Shaping a minibinder for a glyoxalase-family protein

How does a binder cover a surface where oily and charged groups lie side by side? This site, on a protein of the glyoxalase/bleomycin resistance/dioxygenase superfamily, presents aromatic and aliphatic side chains on its strands, while its loops mix methionine and proline with arginine and aspartate. Burying nonpolar groups is generally favorable, but taking water away from a charge has a cost.

The target sequence is: MTAMNKISISSTFLPHTDPDASLAFYRDALGFEIRNDVGRGTMRWITVGPAGQPDVSIVLYPPAVDPGVTDDERRTIAEMMAKGTYATIVLSSPDVDAAFASVEATGADVVQEPVDQPYGIRDCAFRDPAGNTVRINQQP

The starting binder, 94 residues long, is: MKRLKIMILIVPMEDDDGEEEDYFYVVIWDLNTGEIKVFYAPKKEEKKKKLLDEVKEYFDEELDKNDPAVQEVLEKIKEALEKNKKALLKLRVR

Computed backbone of the complex, before any changes:
Amino acid sequence: MTAMNKISISSTFLPHTDPDASLAFYRDALGFEIRNDVGRGTMRWITVGPAGQPDVSIVLYPPAVDPGVTDDERRTIAEMMAKGTYATIVLSSPDVDAAFASVEATGADVVQEPVDQPYGIRDCAFRDPAGNTVRINQQP
Amino acid sequence: MKRLKIMILIVPMEDDDGEEEDYFYVVIWDLNTGEIKVFYAPKKEEKKKKLLDEVKEYFDEELDKNDPAVQEVLEKIKEALEKNKKALLKLRVR
Repeated sequence: MTAMNKISISSTFLPHTDPDASLAFYRDALGFEIRNDVGRGTMRWITVGPAGQPDVSIVLYPPAVDPGVTDDERRTIAEMMAKGTYATIVLSSPDVDAAFASVEATGADVVQEPVDQPYGIRDCAFRDPAGNTVRINQQP
Repeated sequence: MKRLKIMILIVPMEDDDGEEEDYFYVVIWDLNTGEIKVFYAPKKEEKKKKLLDEVKEYFDEELDKNDPAVQEVLEKIKEALEKNKKALLKLRVR
């Protein structure tokens, strides 16, 4: 175990707009557990993740809060989020068709139904409530 | 603890819709553990003092309160609250 081999993904950040809606998508549609939920109103940091990966988290956070972000940049970020070009996460499932049916049944915004891609991967995609693209691929 | 790194974001929130009081948020992200802690209070002088006391208590639990680096960051938090200013602070302690 060298230092070069001890790097792992701890967490990544995805923005929310309506934090209750985002929490519901990750908890109820994706089945992730809530590991932390701190703050107030839209100034909330909600940590979620699958129970099978206790060491890896998604933090749902208020976009554009860094002091260095200008008003024009904040506006641009909101526009990119609304059209789905700001953030993407790729997840996997042992049964992508069952996962898709379950997520779709919650009323989630479908970007792509499950398809077999030319390069041999079956996947689907949703938009979460903040416009993040959530892609789910079939585990081999 | 020399290896402990904390990123602190102070955000004065201005509410222009008239339904909520303006708030300060002190967001503390422990980069070693991944834990996020949020302290907040309305923008009132007595509430700012309580907010600062809560942050100090948290630092006392995690850090040496006599460490000059901790003292410096606490002073910067106090200044940001007094001046209603946003701040992003980084703390590395011994």

Every complex described here is a computed model, so the binding outcomes are predictions rather than measurements. Each mutant is made from and compared with the parent sequence, meaning the best design so far. Target residues are always labelled as such, and all others belong to the binder.

What happens with M13->S, which shortens a first-strand methionine resting against target M43?

Prediction: The mutant ranks far worse, and no reliable binding arrangement emerges. Serine is probably too short to reach the target loop. The edit is discarded.

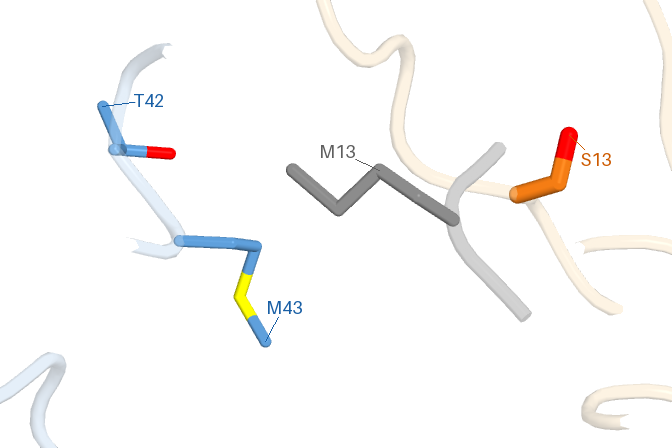
M13->S beside target T42 and M43, with the old side chain in gray, the new one in orange and target residues in blue. Here and below, any dashes link polar atoms that lie close in one sampled model; only those that persist from model to model count as bonds in the text.

What about M13->Q together with Y23->F and I36->F? M13 meets target M43, and Y23, on the second strand, lies against target R40. On the third strand, I36 touches target F13, W45 and V59 and makes a backbone hydrogen bond to target N36.

Prediction: This set is expected to hurt badly and is dropped. The complex is too uncertain to show which edit is responsible.

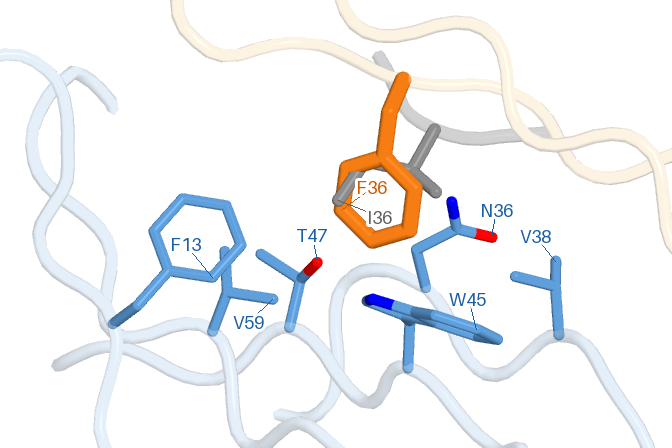
I36->F among target F13, N36, W45 and V59.

Suppose M13->Q and I36->F are joined instead by L88->M, replacing a fourth-strand leucine that touches target P67. How does that compare?

Prediction: It ranks far below the parent sequence, again without a dependable placement. Suspicion falls on the shared edits, perhaps on fitting a rigid ring where isoleucine sat, but neither is isolated here.

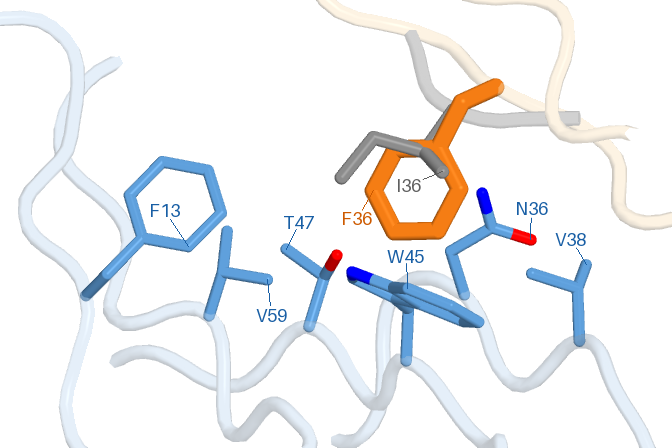
I36->F with target F13, V38, W45 and V59 around it.

Y25, on the second strand, lies against target R40 and M43. What does Y25->R do?

Prediction: A large loss in binding is expected, so tyrosine stays. No trustworthy complex is available, but the edit removes a packing ring and would put a positive charge beside target R40, either of which could be costly.

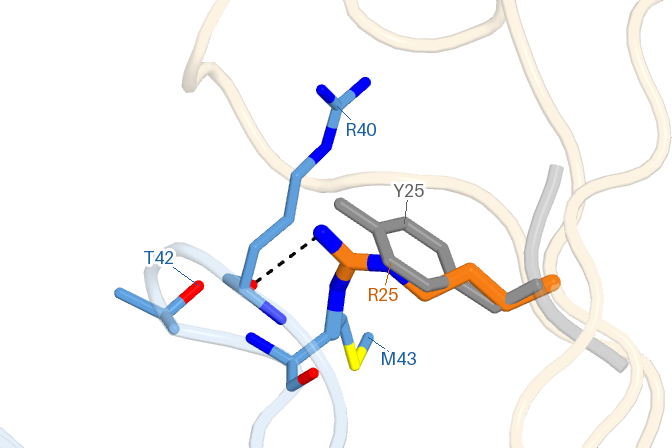
Y25->R near target R40, T42 and M43.

How do V11->E, Y40->H and L88->M fare together? First-strand V11 touches target M43, third-strand Y40 covers target G39 and R40, and L88 meets target P67.

Prediction: The mutant ranks far worse and is set aside, its position on the target unresolved. A carboxylate beside methionine or a smaller ring over the loop might be to blame.

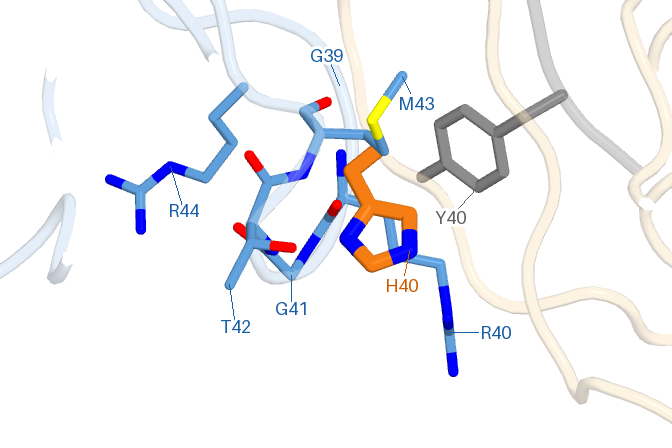
Y40->H, overlaid on the parent sequence's pose, near target G39, R40 and M43.

What follows from V11->R, W29->H and L88->M? V11 and L88 touch target M43 and P67 respectively, while second-strand W29 leans on target F13.

Prediction: This mutant ranks better, and all three edits enter the parent sequence. R11 still contacts target M43, plausibly through its hydrocarbon stem, despite the like charge of target R74 nearby. H29 keeps the contact with target F13, and M88 only grazes target P67. Along the first strand, M7 gains target D66, L9 gains target M43, and M13 moves from target M43 to target R40. That resettling may explain the benefit, though no single edit can be credited.

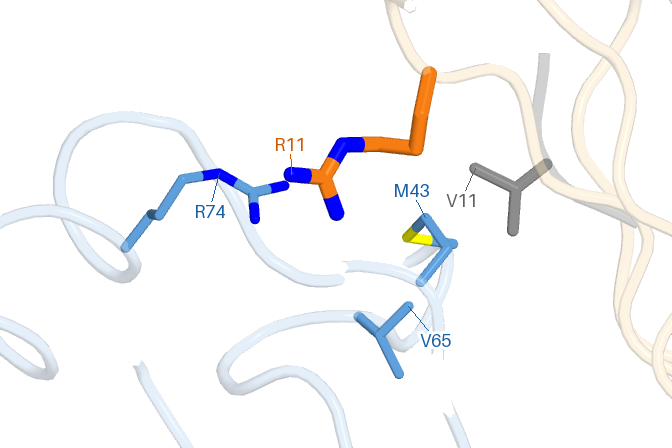
V11->R near target M43, V65 and R74, with the old binder overlaid on the new pose.

From this new parent sequence, what do R11->M, I36->L and Y40->M do? R11 rests on target M43, I36 in the nonpolar patch around target W45, and Y40 on target G39 and R40.

Prediction: They are expected to hurt greatly, and none is kept. Both methionines preserve the old packing partners, but L36 loses target F13, and M7, L9 and Y23 also lose contacts. Side-chain shape may matter here as much as oiliness.

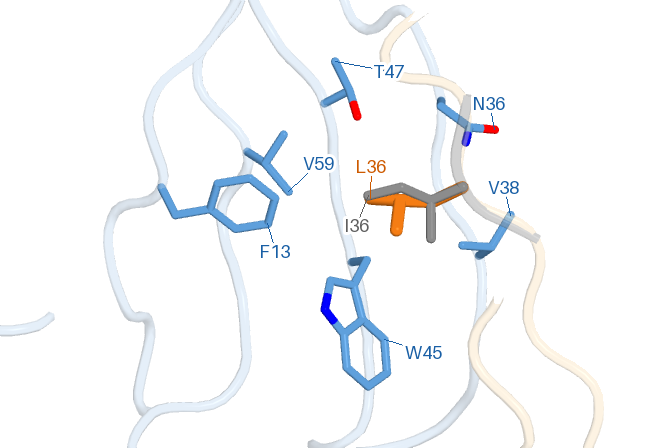
I36->L among target F13, N36, W45 and V59.

Y23 now hydrogen-bonds to target R40, which Y40 also touches, and the loop residue K86 lies against target P67 and bonds to its backbone. What is the effect of Y23->W, Y40->H and K86->E?

Prediction: The ranking falls steeply, and the parent sequence stands. No credible bound structure results, so it is only a guess that replacing both tyrosines around target R40 does the damage.

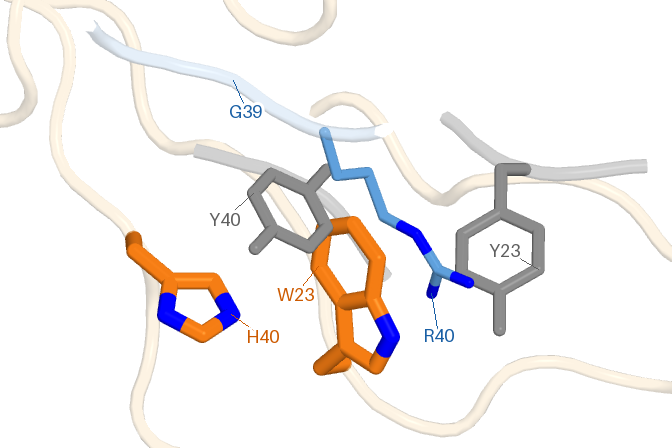
Y40->H and Y23->W, overlaid on the parent sequence's pose, beside target G39 and R40.

What does M13->Q do alone, now that M13 lies against target R40?

Prediction: The mutant ranks about the same and is not adopted. Q13 keeps that contact, although M7 slips off target D66. Set beside the serine result, this suggests that length matters more than polarity here, with the caution that the two edits have different parent sequences.

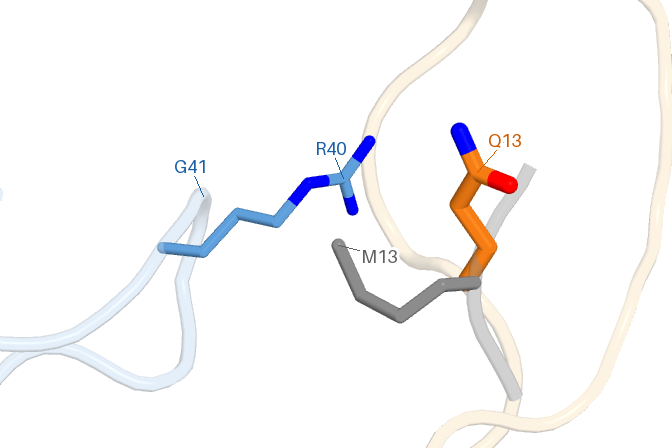
M13->Q next to target R40 and G41.

How does the binder respond to I36->F, K44->E and K86->E? I36 contacts target F13, W45 and V59, K44 sits in a loop with no lasting target contact, and K86 bonds to the backbone of target P67.

Prediction: It ranks much worse, and the edits are dropped. F36 retains its partners, but E86 loses the hydrogen bond and the binder shifts. R11 picks up target V65, while M7, L9 and M13 lose contacts. The larger ring or the reversed charges could be displacing the sheet.

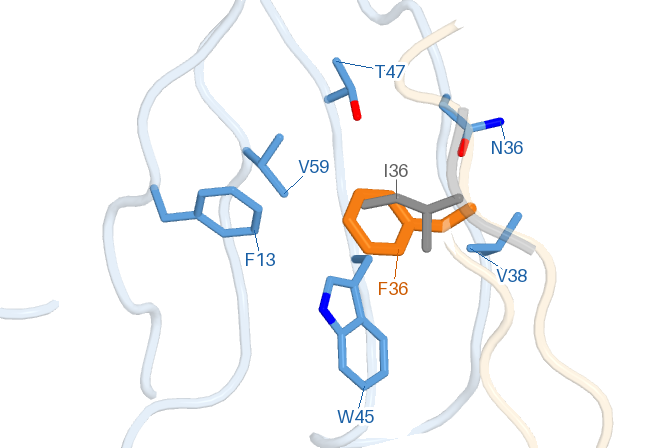
I36->F facing target F13, N36, W45 and V59.

The binder's V38, on the third strand, nestles against target V38, G39 and W45. What comes of V38->Y?

Prediction: This edit is expected to hurt severely, so valine remains. The tyrosine adds hydrogen bonds to the backbone of target G39 and R40 but gives up target W45. Y40 gains a bond to target R40 as Y23 lets go of it, and I36 loses target V59. The new bonds apparently cannot pay for the disturbed packing.

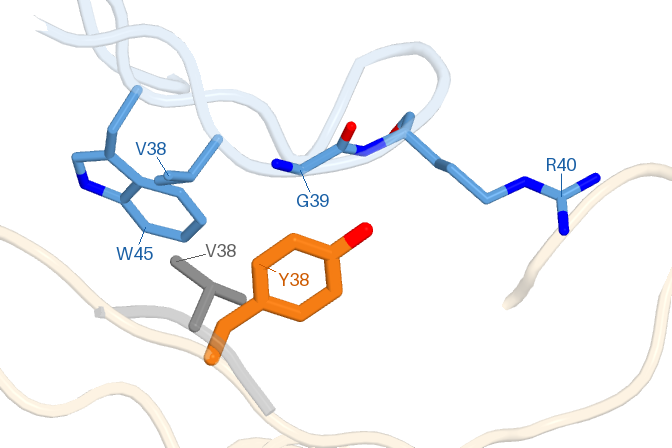
Binder V38->Y beside target V38, G39, R40 and W45.

What about R11->E, Y25->F and L52->I? R11 and Y25 both touch target M43, while L52, in the first helix, has no regular target partner.

Prediction: The combination ranks far worse and is discarded, with no convincing fit to inspect. Glutamate might seem suited to nearby target R74, yet both mutants carrying E11 fare poorly. Its short stem may cover target M43 badly, though it has companion edits each time.

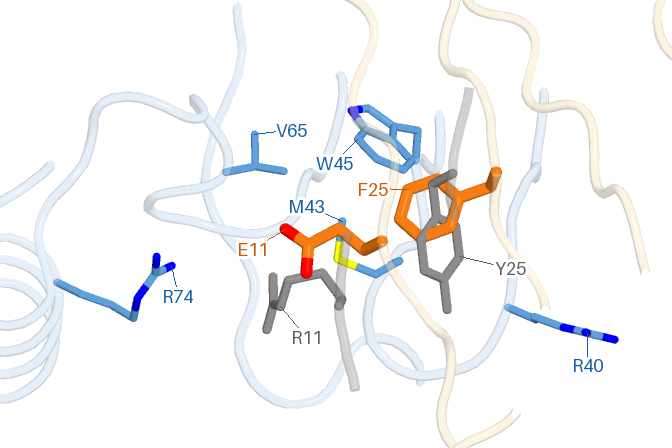
Y25->F and R11->E near target R40, M43 and R74.

M7 touches target D66, second-strand V27 touches target W45, and Y40 spans target G39 and R40. Where do M7->Y, V27->T and Y40->Q leave the design?

Prediction: They leave it far behind the parent sequence. Y7 adds target P67 and T27 stays on target W45, but Q40 loses target G39, and L9 and Y23 lose packing. Thinner coverage of the loop, or a hydroxyl against tryptophan, may outweigh the added contact.

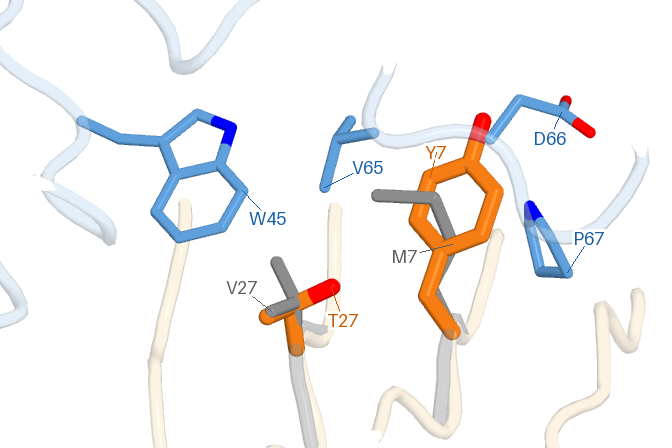
M7->Y and V27->T with target W45, D66 and P67.

E35 sits on the third strand without a persistent target contact. Does reversing its charge with E35->K matter?

Prediction: Little change is expected, and glutamate is retained. M7 loses target D66, but K35 finds no partner either, which probably explains the indifference.

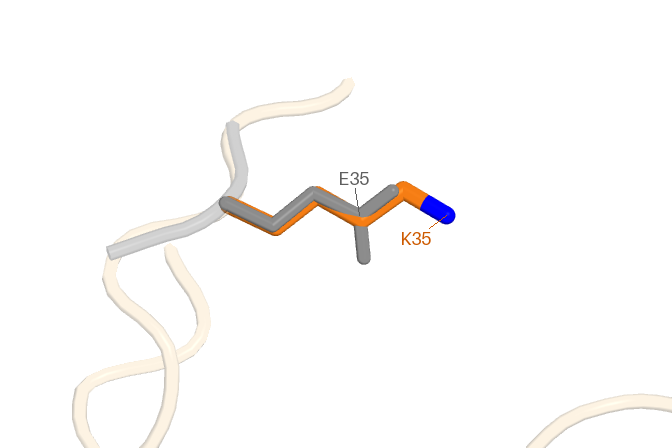
E35->K, with no target residue near enough to draw.

And E14->Q, which neutralizes a first-strand glutamate that just brushes target R40?

Prediction: The ranking is essentially level, so the parent sequence is unchanged. Q14 makes no stable contact, and M7 again leaves target D66. Neither that contact nor the charge of E14 seems to contribute much.

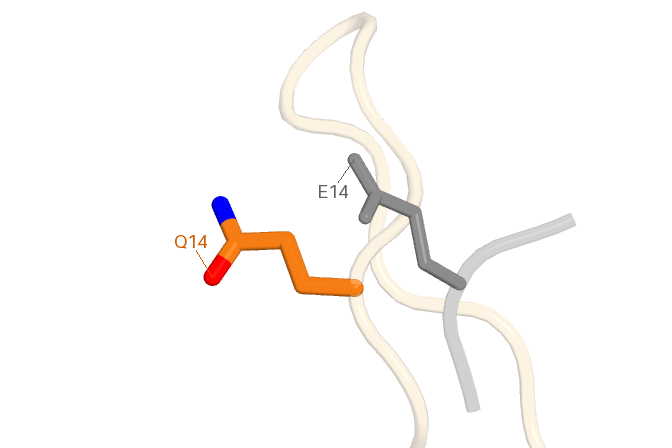
E14->Q, with no target residue within drawing range.

What results from R11->V, Y25->W and V38->N? The first two positions touch target M43, and the binder's V38 contacts target V38, G39 and W45.

Prediction: These edits are expected to hurt considerably and are rejected. V11 holds target M43, and W25 spreads over target G39, R40, M43 and W45. However, N38 hardly reaches its neighbors, I36 loses target V59, and L9 and Y40 also shed contacts. A polar amide in a nonpolar spot is a plausible cause, as is crowding by tryptophan.

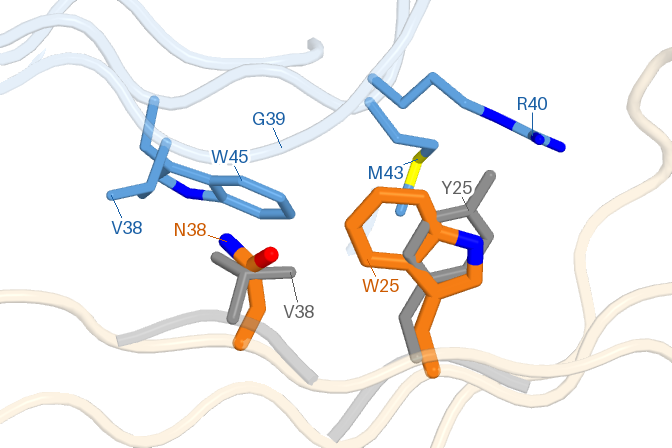
Binder Y25->W and V38->N near target V38, R40, M43 and W45.

How do E14->R, V27->L and Y40->D compare? E14 skims target R40, V27 meets target W45, and Y40 covers target G39 and R40.

Prediction: The mutant ranks worse and is not carried forward. R14 has no steady partner, and L27 stays on target W45. D40 forms a salt bridge with target R40, but the ring's packing is gone and Y23 loses its hold on that arginine. An exposed ion pair may be worth less than the tyrosine contacts it replaces.

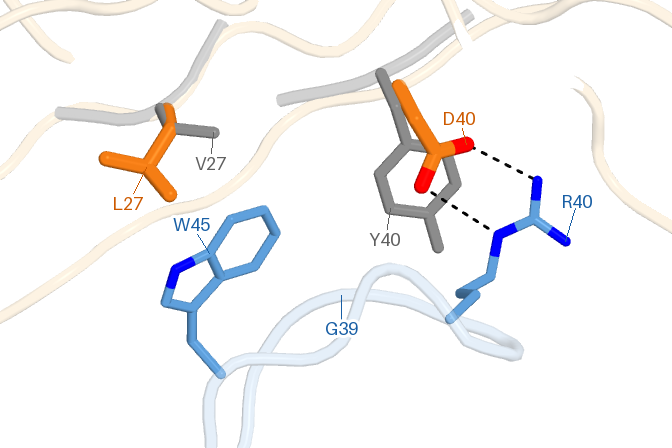
Y40->D and V27->L beside target G39, R40 and W45.

What does Y25->F do by itself, removing the hydroxyl from the ring that touches target M43?

Prediction: It is expected to help, and it joins the parent sequence. F25 keeps the contact, and M13 returns from target R40 to target M43. A fully nonpolar ring probably suits the methionine better. The earlier loss with this edit therefore likely arose from R11->E, L52->I or the combination.

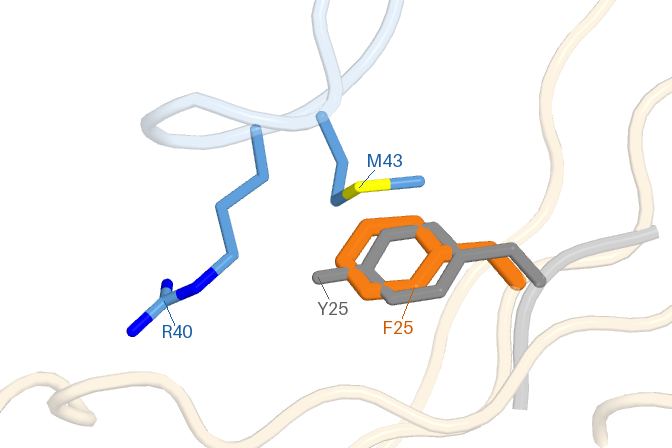
Y25->F next to target R40 and M43.

The best design overall carries V11->R, Y25->F, W29->H and L88->M. It ranks far better than the start, and its interface is modelled with confidence.

Its sequence is: MKRLKIMILIRPMEDDDGEEEDYFFVVIHDLNTGEIKVFYAPKKEEKKKKLLDEVKEYFDEELDKNDPAVQEVLEKIKEALEKNKKAMLKLRVR

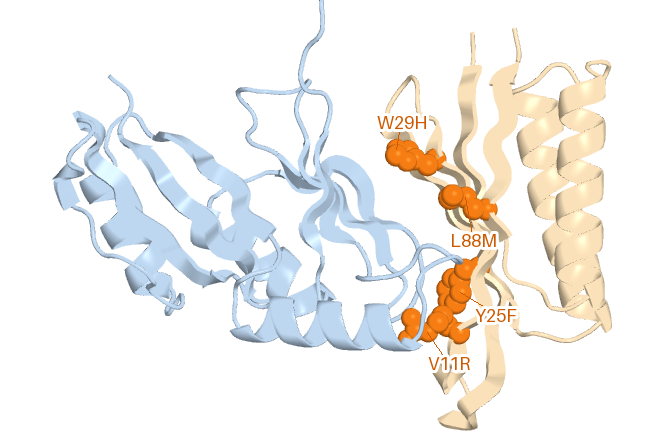
The whole final complex, with the target in pale blue, the binder in pale orange and side chains that differ from the start as orange spheres.

The predictions favor a binder that lays a sheet of closely fitting side chains across this site. Compact, branched, nonpolar V27, V38 and I36 cover target W45, with I36 also reaching target F13 and V59 and bonding through the backbone to target N36. Target M43 is best surrounded by a plain aromatic ring at binder position 25 and the hydrocarbon portions of L9, R11 and M13, with a long side chain preferred at 13. Tyrosines at 23 and 40 are favored around target R40. At the edges, H29 meets target F13, and M7, L9 and M88 meet target P67, although the separate value of R11, H29 and M88 is unknown.

The models argue most directly against serine at binder position 13, arginine at 25 and a bulky tyrosine at 38. Less directly, since the edits come in groups, they disfavor glutamate at 11 or 86 and the replacements tried for I36 and Y40. Charge at 14 and 35 appears to matter little. Across this site, an added hydrogen bond or salt bridge is not expected to help when it costs existing packing.